User: The target is a DUF2845 domain-containing protein from Xanthomonadales: MKAVWLLAGLLSCLDATAQSARFGSRMISIGDDADRVRDVAGSPEKTEAIDPDNPALSVWTYRRKGRVIDLWIAGGKVVRVDDRKAEASDS

The starting binder is this nanobody (VHH): QVQLVESGGALVQPGGSLRLSCAASGFTSSIVLMRWYRQAPGKEREWVAAILTFSPYTTYEDSVKGRFTISRDDARNTVYLQMNSLKPEDTAVYYCAADAKLPNPPEGYPSLPVHWGQGTQVTVSS

Predicted complex (target, then binder):
């Protein structure tokens, strides 16, 4: 059912989950080392430790041209990319 | 509005096995991390294991590595803790915790509020 495919695409936009995110001319993808993230994207606007008992597990937040990008870092690597439009309340 | 119910706690002999379950309900699509904690009598609650809901990443406290396995069944919104080679020092109340991501948290509000279950008793004794 090819029409179901289009509905799944709309649901993915609500979820904001992606394989990669663009930072200027470069990309950050799932599997990238945290060191590469700092080289490509610079310092995050916000860092949040997800669990104080697991300090290698954190979320790095970047704001870019009306976008909010969350990079989930586990074990020193990117494990999830969320890329969404900034809401009015975000700015 | 996320609710967690642990089950499967029991009395078992040393060297035995037990599988704990943590069933999540309510707004479960927001859950990004599930964790197991335990609290023995007279001791502080300690972390045991964690699993991400969107990747195969799992991690364990050193004393349970190789004996305990955390896993999940997305169809049932359930996380498991398989406990093998149980020892008397594993005796504790086991708690499930879930971290839920808020997509647009109000200013000053945590972006990952934690939800706790009520616990299930595991006793390892002859």
């Amino acid at each position: 059912m090819k029409a179901v495919w289009l509905l799944a695409g709309l649901l993915s936009c609500l979820d904001a989950t992606a394989q990669s995110a663009r930072f200027g001319s470069r990309m950050i993808s799932i599997g990238d080392d945290a060191d590469r993230v700092r080289d490509v994207a610079g310092s995050p606007e916000k860092t949040e430790a997800i669990d104080p008992d697991n300090p290698a597990l954190s979320v790095w937040t970047y704001r870019r041209k009306g976008r909010v990008i969350d990079l989930w870092i586990a074990g020193g690597k990117v494990v999830r990319v969320d890329d969404r439009k900034a809401e009015a309340s975000d700015s | 509005q996320v609710q967690l119910v642990e089950s499967g706690g029991a009395l078992v002999q040393p060297g035995g096995s037990l599988r704990l379950s943590c069933a999540a309900s309510g707004f479960t699509s927001s859950i990004v991390l599930m964790r197991w904690y335990r609290q023995a009598p007279g001791k502080e609650r300690e972390w045991v294991a964690a699993i991400l809901t969107f990747s195969p990443y799992t991690t364990y406290e050193d004393s349970v590595k190789g004996r305990f396995t955390i896993s999940r069944d997305d169809a049932r919104n359930t996380v498991y803790l398989q406990m093998n080679s149980l020892k008397p020092e594993d005796t504790a109340v086991y708690y499930c915790a879930a971290d839920a991501k808020l997509p647009n948290p109000p200013e000053g509000y945590p972006s990952l509020p934690v939800h706790w279950g009520q616990g299930t008793q595991v006793t390892v004794s002859s």

Where do they meet?

Expert: The site spans target strands and loops. The binder's Val32, Leu33 and Phe54 cover a largely hydrophobic target patch that includes Ile50, Leu57, Trp72 and Val79. Its Arg35, Tyr37 and Trp47 meet a polar target loop carrying Asp51, Asp53 and Asn54. Numbering is sequential along each chain and follows no antibody scheme. All structures and outcomes here come from computation, not experiment.

User: The start is our first template. What does F54Q/S55Y do in CDR2? Phe54 rests against the target's Trp72, Val79 and Arg80, while Ser55 only grazes Val79.

Expert: The variant is predicted to bind more weakly, so the template stays. The model cannot place it reliably. Losing an aromatic ring from a hydrophobic patch is a plausible cause, though the bulkier Tyr55 may contribute.

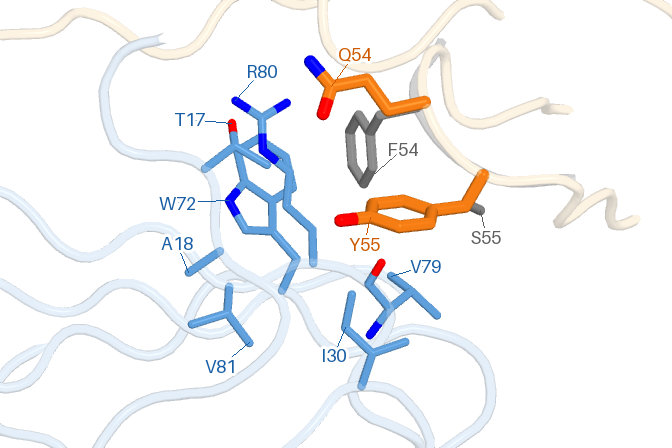
F54Q/S55Y near the target's Trp72, Val79 and Arg80, with old side chains gray, new ones orange and target residues blue. The close-ups each come from a single predicted structure, whose polar contacts are dashed; some don't hold up in repeat predictions, and the text doesn't count them.

User: And R35H in CDR1? Arg35 lies against the target's Asp51 and forms a salt bridge with it.

Expert: Binding is less likely, by the model, and no dependable arrangement emerges. Histidine is shorter than arginine and mostly neutral, so it probably cannot maintain the salt bridge.

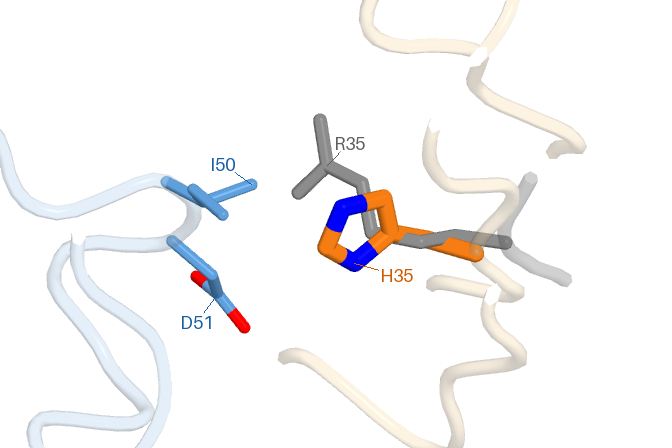
R35H beside the target's Ile50 and Asp51.

User: R35N/Y57F changes that same partner of Asp51, along with CDR2's Tyr57, which touches the target's Ala74 and Gly75. What happens?

Expert: Weaker binding is predicted, with the new contacts uncertain. Asparagine has no charge to offer Asp51, which may explain the result, but this step cannot separate that from the loss of the tyrosine hydroxyl.

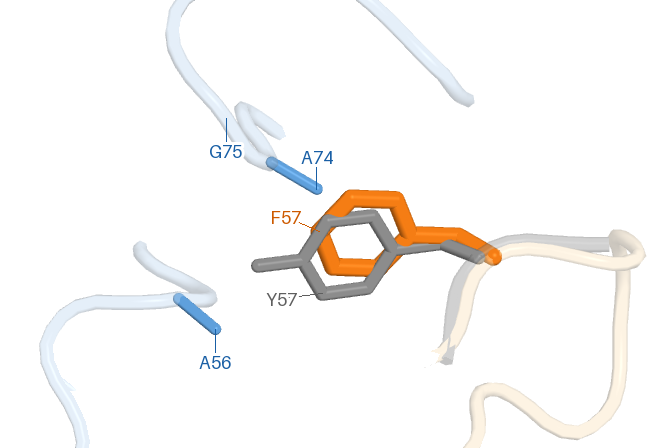
Y57F with the target's Ala56, Ala74 and Gly75.

User: What about D99M in CDR3, where Asp99 only brushes the target's Ile50?

Expert: Predicted binding is about the same, and the template is unchanged. Met99 settles against Ile50, while the binder's Asn104 loses contact with the target's Glu87. The gain and loss may offset each other, or both may matter little.

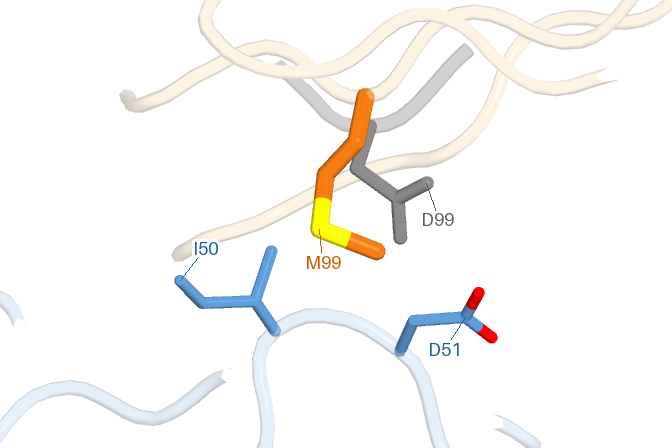
D99M next to the target's Ile50 and Asp51.

User: How does R35H/N104E fare? Arg35 pairs with the target's Asp51, and CDR3's Asn104 hydrogen-bonds to the target's Arg84 and touches Glu87.

Expert: It is predicted to bind far more weakly, and its placement is unresolved. The drop exceeds that of R35H alone, suggesting that Glu104 adds a penalty in this background. Repulsion from Glu87 is one possibility.

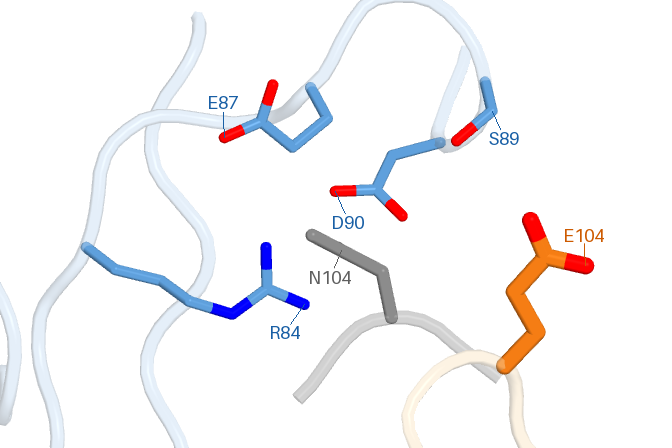
N104E overlaid on the template's pose, near the target's Arg84, Glu87 and Asp90.

User: Take F54L/Y57D. Phe54 covers the target's Trp72, Val79 and Arg80, and Tyr57 covers Ala74 and Gly75.

Expert: By the model, this pair is much less likely to bind. There is no trustworthy structure to inspect, but replacing two rings with a smaller aliphatic group and an acid probably strips away much of CDR2's packing.

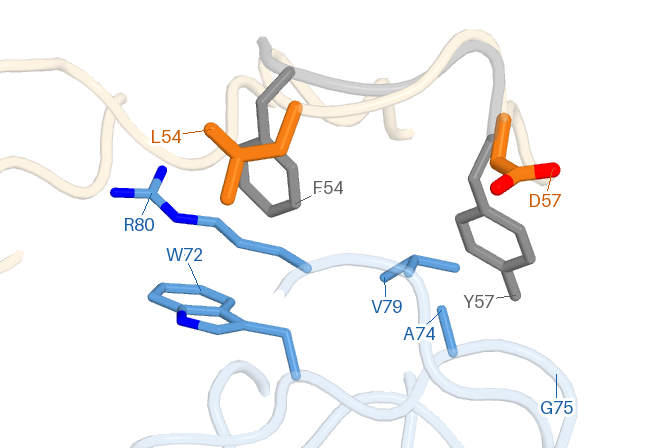
F54L/Y57D superimposed on the template's pose, with the target's Trp72, Ala74, Gly75, Val79 and Arg80.

User: What if R35F puts a ring in place of the arginine that pairs with the target's Asp51?

Expert: Predicted binding is far weaker, again without a clear docking position. Phenylalanine offers an acidic loop neither a positive charge nor a side-chain hydrogen bond, which likely makes it a poorer substitute than histidine.

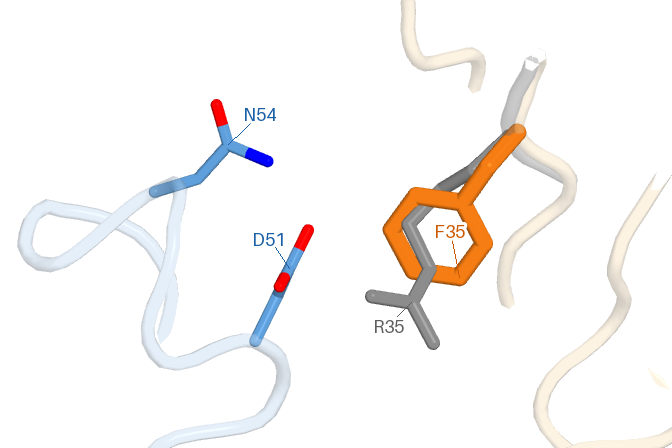
R35F laid over the template's pose, beside the target's Asp51 and Asn54.

User: And D99T/S111E in CDR3? Asp99 skims the target's Ile50, and Ser111 hydrogen-bonds to the target's Glu48.

Expert: This variant is predicted to bind more tightly and becomes the template. Thr99 still hardly reaches Ile50, while Glu111 forms a salt bridge with the target's Lys46 but sits near the like-charged Glu48. The binder shifts, its Leu33 leaving the target's Leu57 and its Asn104 leaving Glu87. The new bridge may help, as may removing an acid near the acidic loop, but neither mutation is isolated.

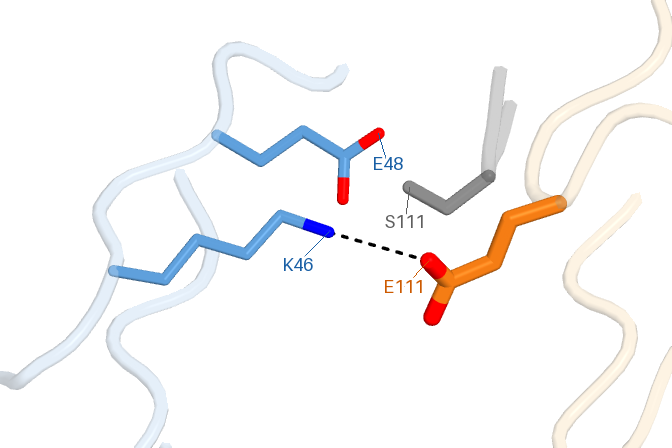
S111E with the target's Lys46 and Glu48.

User: On that template, what does I31L/L52I do? CDR1's Ile31 has no lasting target contact, and CDR2's Leu52 lightly touches the target's Leu57, Ala74 and Val79.

Expert: The model predicts weaker binding, so both are dropped. Leu31 remains unengaged, Ile52 presses on Leu57, and the binder's Lys101 gains a salt bridge to the target's Asp82. However, the binder moves, and its Leu33 and Leu112 lose the target's Ile50 and Glu48, respectively. Those losses may outweigh the gains.

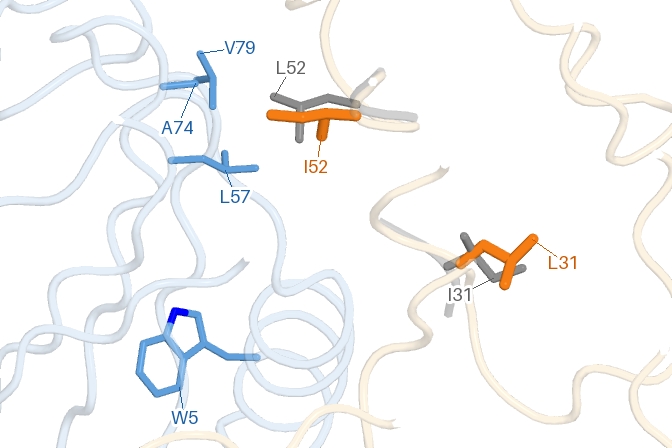
I31L/L52I with the target's Leu57, Ala74 and Val79.

User: CDR3's Lys101 leans on the target's Trp72. What follows from K101S?

Expert: Predicted binding is essentially unchanged, and the template keeps lysine. Ser101 has no stable partner, and a shift again separates Leu33 from Ile50 and Leu112 from Glu48. Meanwhile, the binder's Tyr109 comes onto the target's Val59, Asp70 and Trp72, which may compensate.

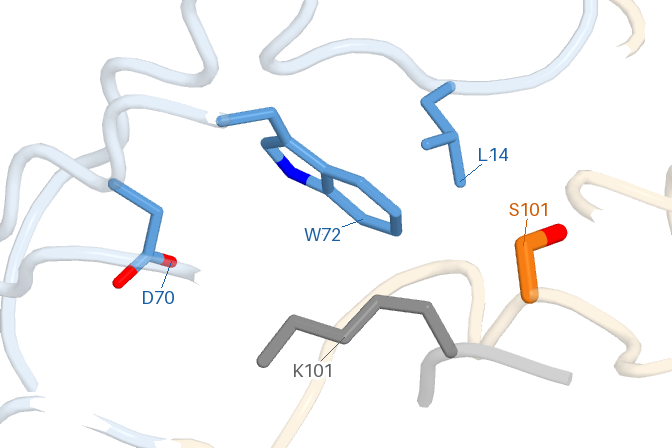
K101S near the target's Asp70 and Trp72.

User: What about F54L by itself, replacing the ring that sits on the target's Trp72, Val79 and Arg80?

Expert: It is predicted to bind far more weakly. Leu54 leaves that patch for the target's Thr17. In the shifted pose, the binder's Leu52 and Tyr57 touch Val79 and Ser55 hydrogen-bonds to its backbone, but Tyr57 loses the target's Leu57 and Gly75. Hydrophobicity alone seems insufficient at position 54, where the broad, flat ring probably matters.

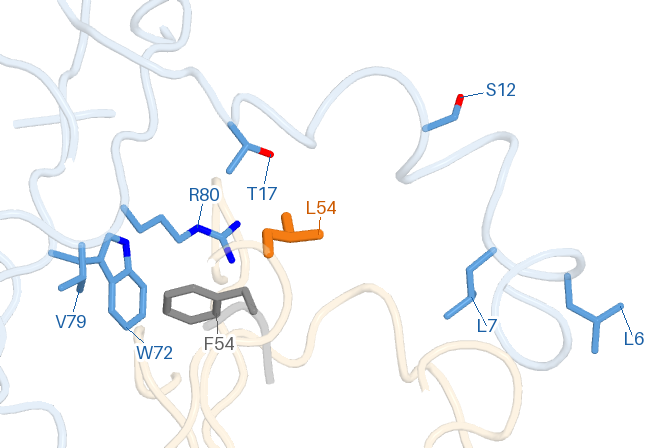
F54L with the target's Thr17, Trp72, Val79 and Arg80.

User: What about L112F in CDR3? Leu112 currently lies against the target's Glu48.

Expert: Tighter binding is predicted, making this the template. Phe112 keeps Glu48 and also reaches the target's Ile50 and Trp72, while a shift returns the binder's Leu33 to Leu57. The larger ring likely fills space that leucine leaves open.

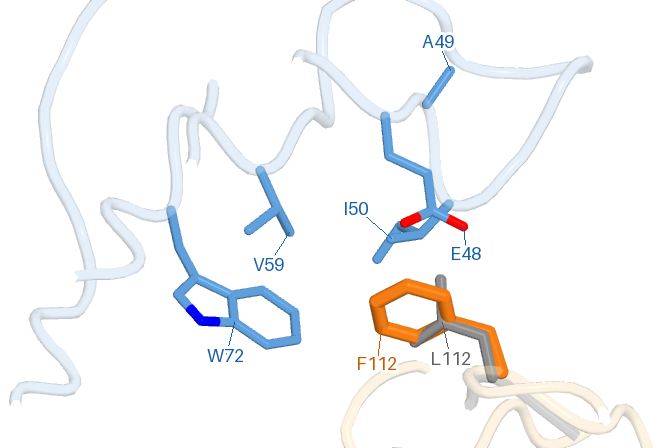
L112F among the target's Glu48, Ile50 and Trp72.

User: How does R35F/Y57K compare? Arg35 still pairs with the target's Asp51, and Tyr57 contacts the target's Leu57, Ala74 and Gly75.

Expert: It is far less likely to bind, by the model, and is set aside. The nanobody docks differently, with Phe35 on the target's Leu57 and Lys57 on its Gln19 and Ile30. Removing the salt bridge and an aromatic contact together probably leaves too little to hold the original orientation.

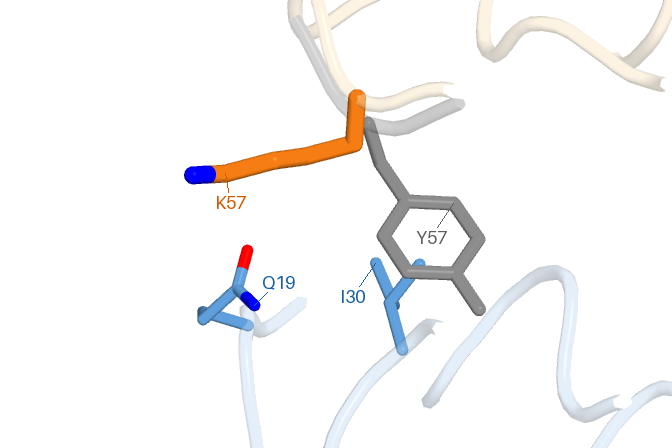
Y57K near the target's Gln19 and Ile30, with the template overlaid on the new pose.

User: And F112S, where Phe112 spans the target's Glu48, Ile50 and Trp72?

Expert: This step is predicted to weaken binding, so phenylalanine stays. The pose adjusts and Ser112 hydrogen-bonds to Glu48, but that bond apparently cannot replace the ring's packing. This agrees with the preference for phenylalanine over leucine.

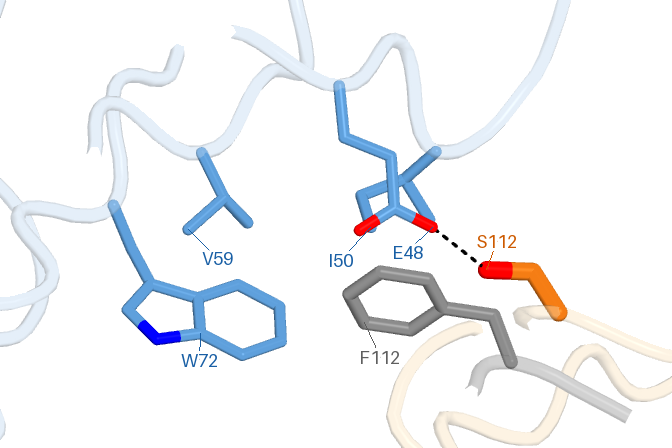
F112S beside the target's Glu48, Ile50 and Trp72.

User: What does K101L/E111K do? Lys101 touches the target's Trp72, and Glu111 pairs with the target's Lys46 while lying close to Glu48.

Expert: The pair is predicted to bind more tightly and is carried forward as the template. With a shift in pose, Leu101 rests on Trp72 and Lys111 forms a salt bridge with Glu48. Turning repulsion into attraction may be worth more than the lost Lys46 bridge, and leucine may suit the tryptophan ring better. Their separate contributions are unknown.

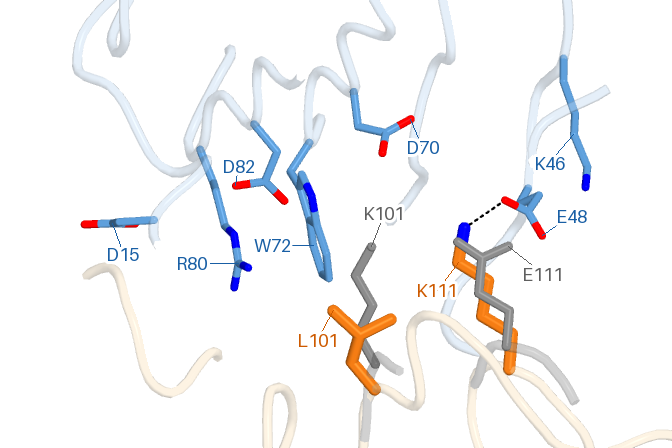
K101L/E111K with the target's Lys46, Glu48 and Trp72.

User: And L33Y/F54Q? CDR1's Leu33 now touches the target's Asp51 and Leu57, while Phe54 remains on Trp72, Val79 and Arg80.

Expert: Binding is predicted to be weaker, and the template stands. Tyr33 keeps both contacts and adds hydrogen bonds to the target's Asp51 and Asn54, but Gln54 only grazes Asp15 and Arg80. As the binder shifts, its Val32 gains Arg80 and its Leu52 gains Trp72 and Val79, while its Tyr37, Tyr57 and Leu101 lose packing against Asp53, Leu57 and Trp72, respectively. Losing Phe54 is the likeliest cause, though Tyr33 is not assessed alone.

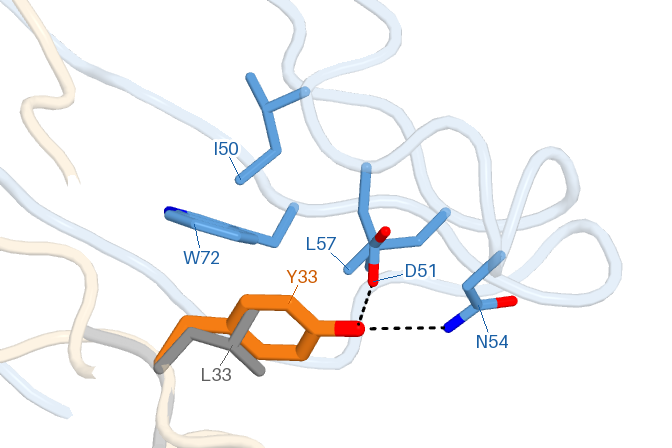
L33Y near the target's Asp51, Asn54 and Leu57, with the template superimposed on the new pose.

User: Which design comes out best overall?

Expert: It is the template carrying D99T/K101L/S111K/L112F relative to the start: QVQLVESGGALVQPGGSLRLSCAASGFTSSIVLMRWYRQAPGKEREWVAAILTFSPYTTYEDSVKGRFTISRDDARNTVYLQMNSLKPEDTAVYYCAATALLPNPPEGYPKFPVHWGQGTQVTVSS

All of these mutations lie in CDR3. The design is predicted to bind far more tightly than the start, with moderate confidence in the modelled interface.

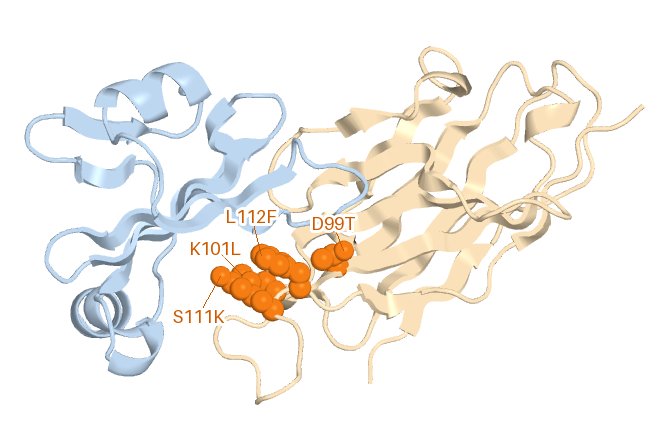
The whole final complex, with the target pale blue, the binder pale orange and the side chains that differ from the start as orange spheres.

User: So what does this target want from a binder?

Expert: The predictions favor aromatic rings on the hydrophobic patch and positive charges facing the nearby acids. The clearest cases, each supported by single mutations, are the binder's Phe54 on the target's Trp72, Val79 and Arg80, its Arg35 paired with Asp51, and its Phe112 against Glu48 and Ile50.

The binder's Thr99, Leu101 and Lys111 belong to favored pairs, so their individual value is less certain. Its Tyr57 changes only alongside other important residues, and its framework Tyr37 and Trp47 contact the target's polar loop but are never varied.

The predictions argue against histidine or phenylalanine at binder position 35, and against giving up the rings at 54 and 112 for smaller or polar side chains. They also suggest that an added hydrogen bond or salt bridge may not pay when it costs existing packing.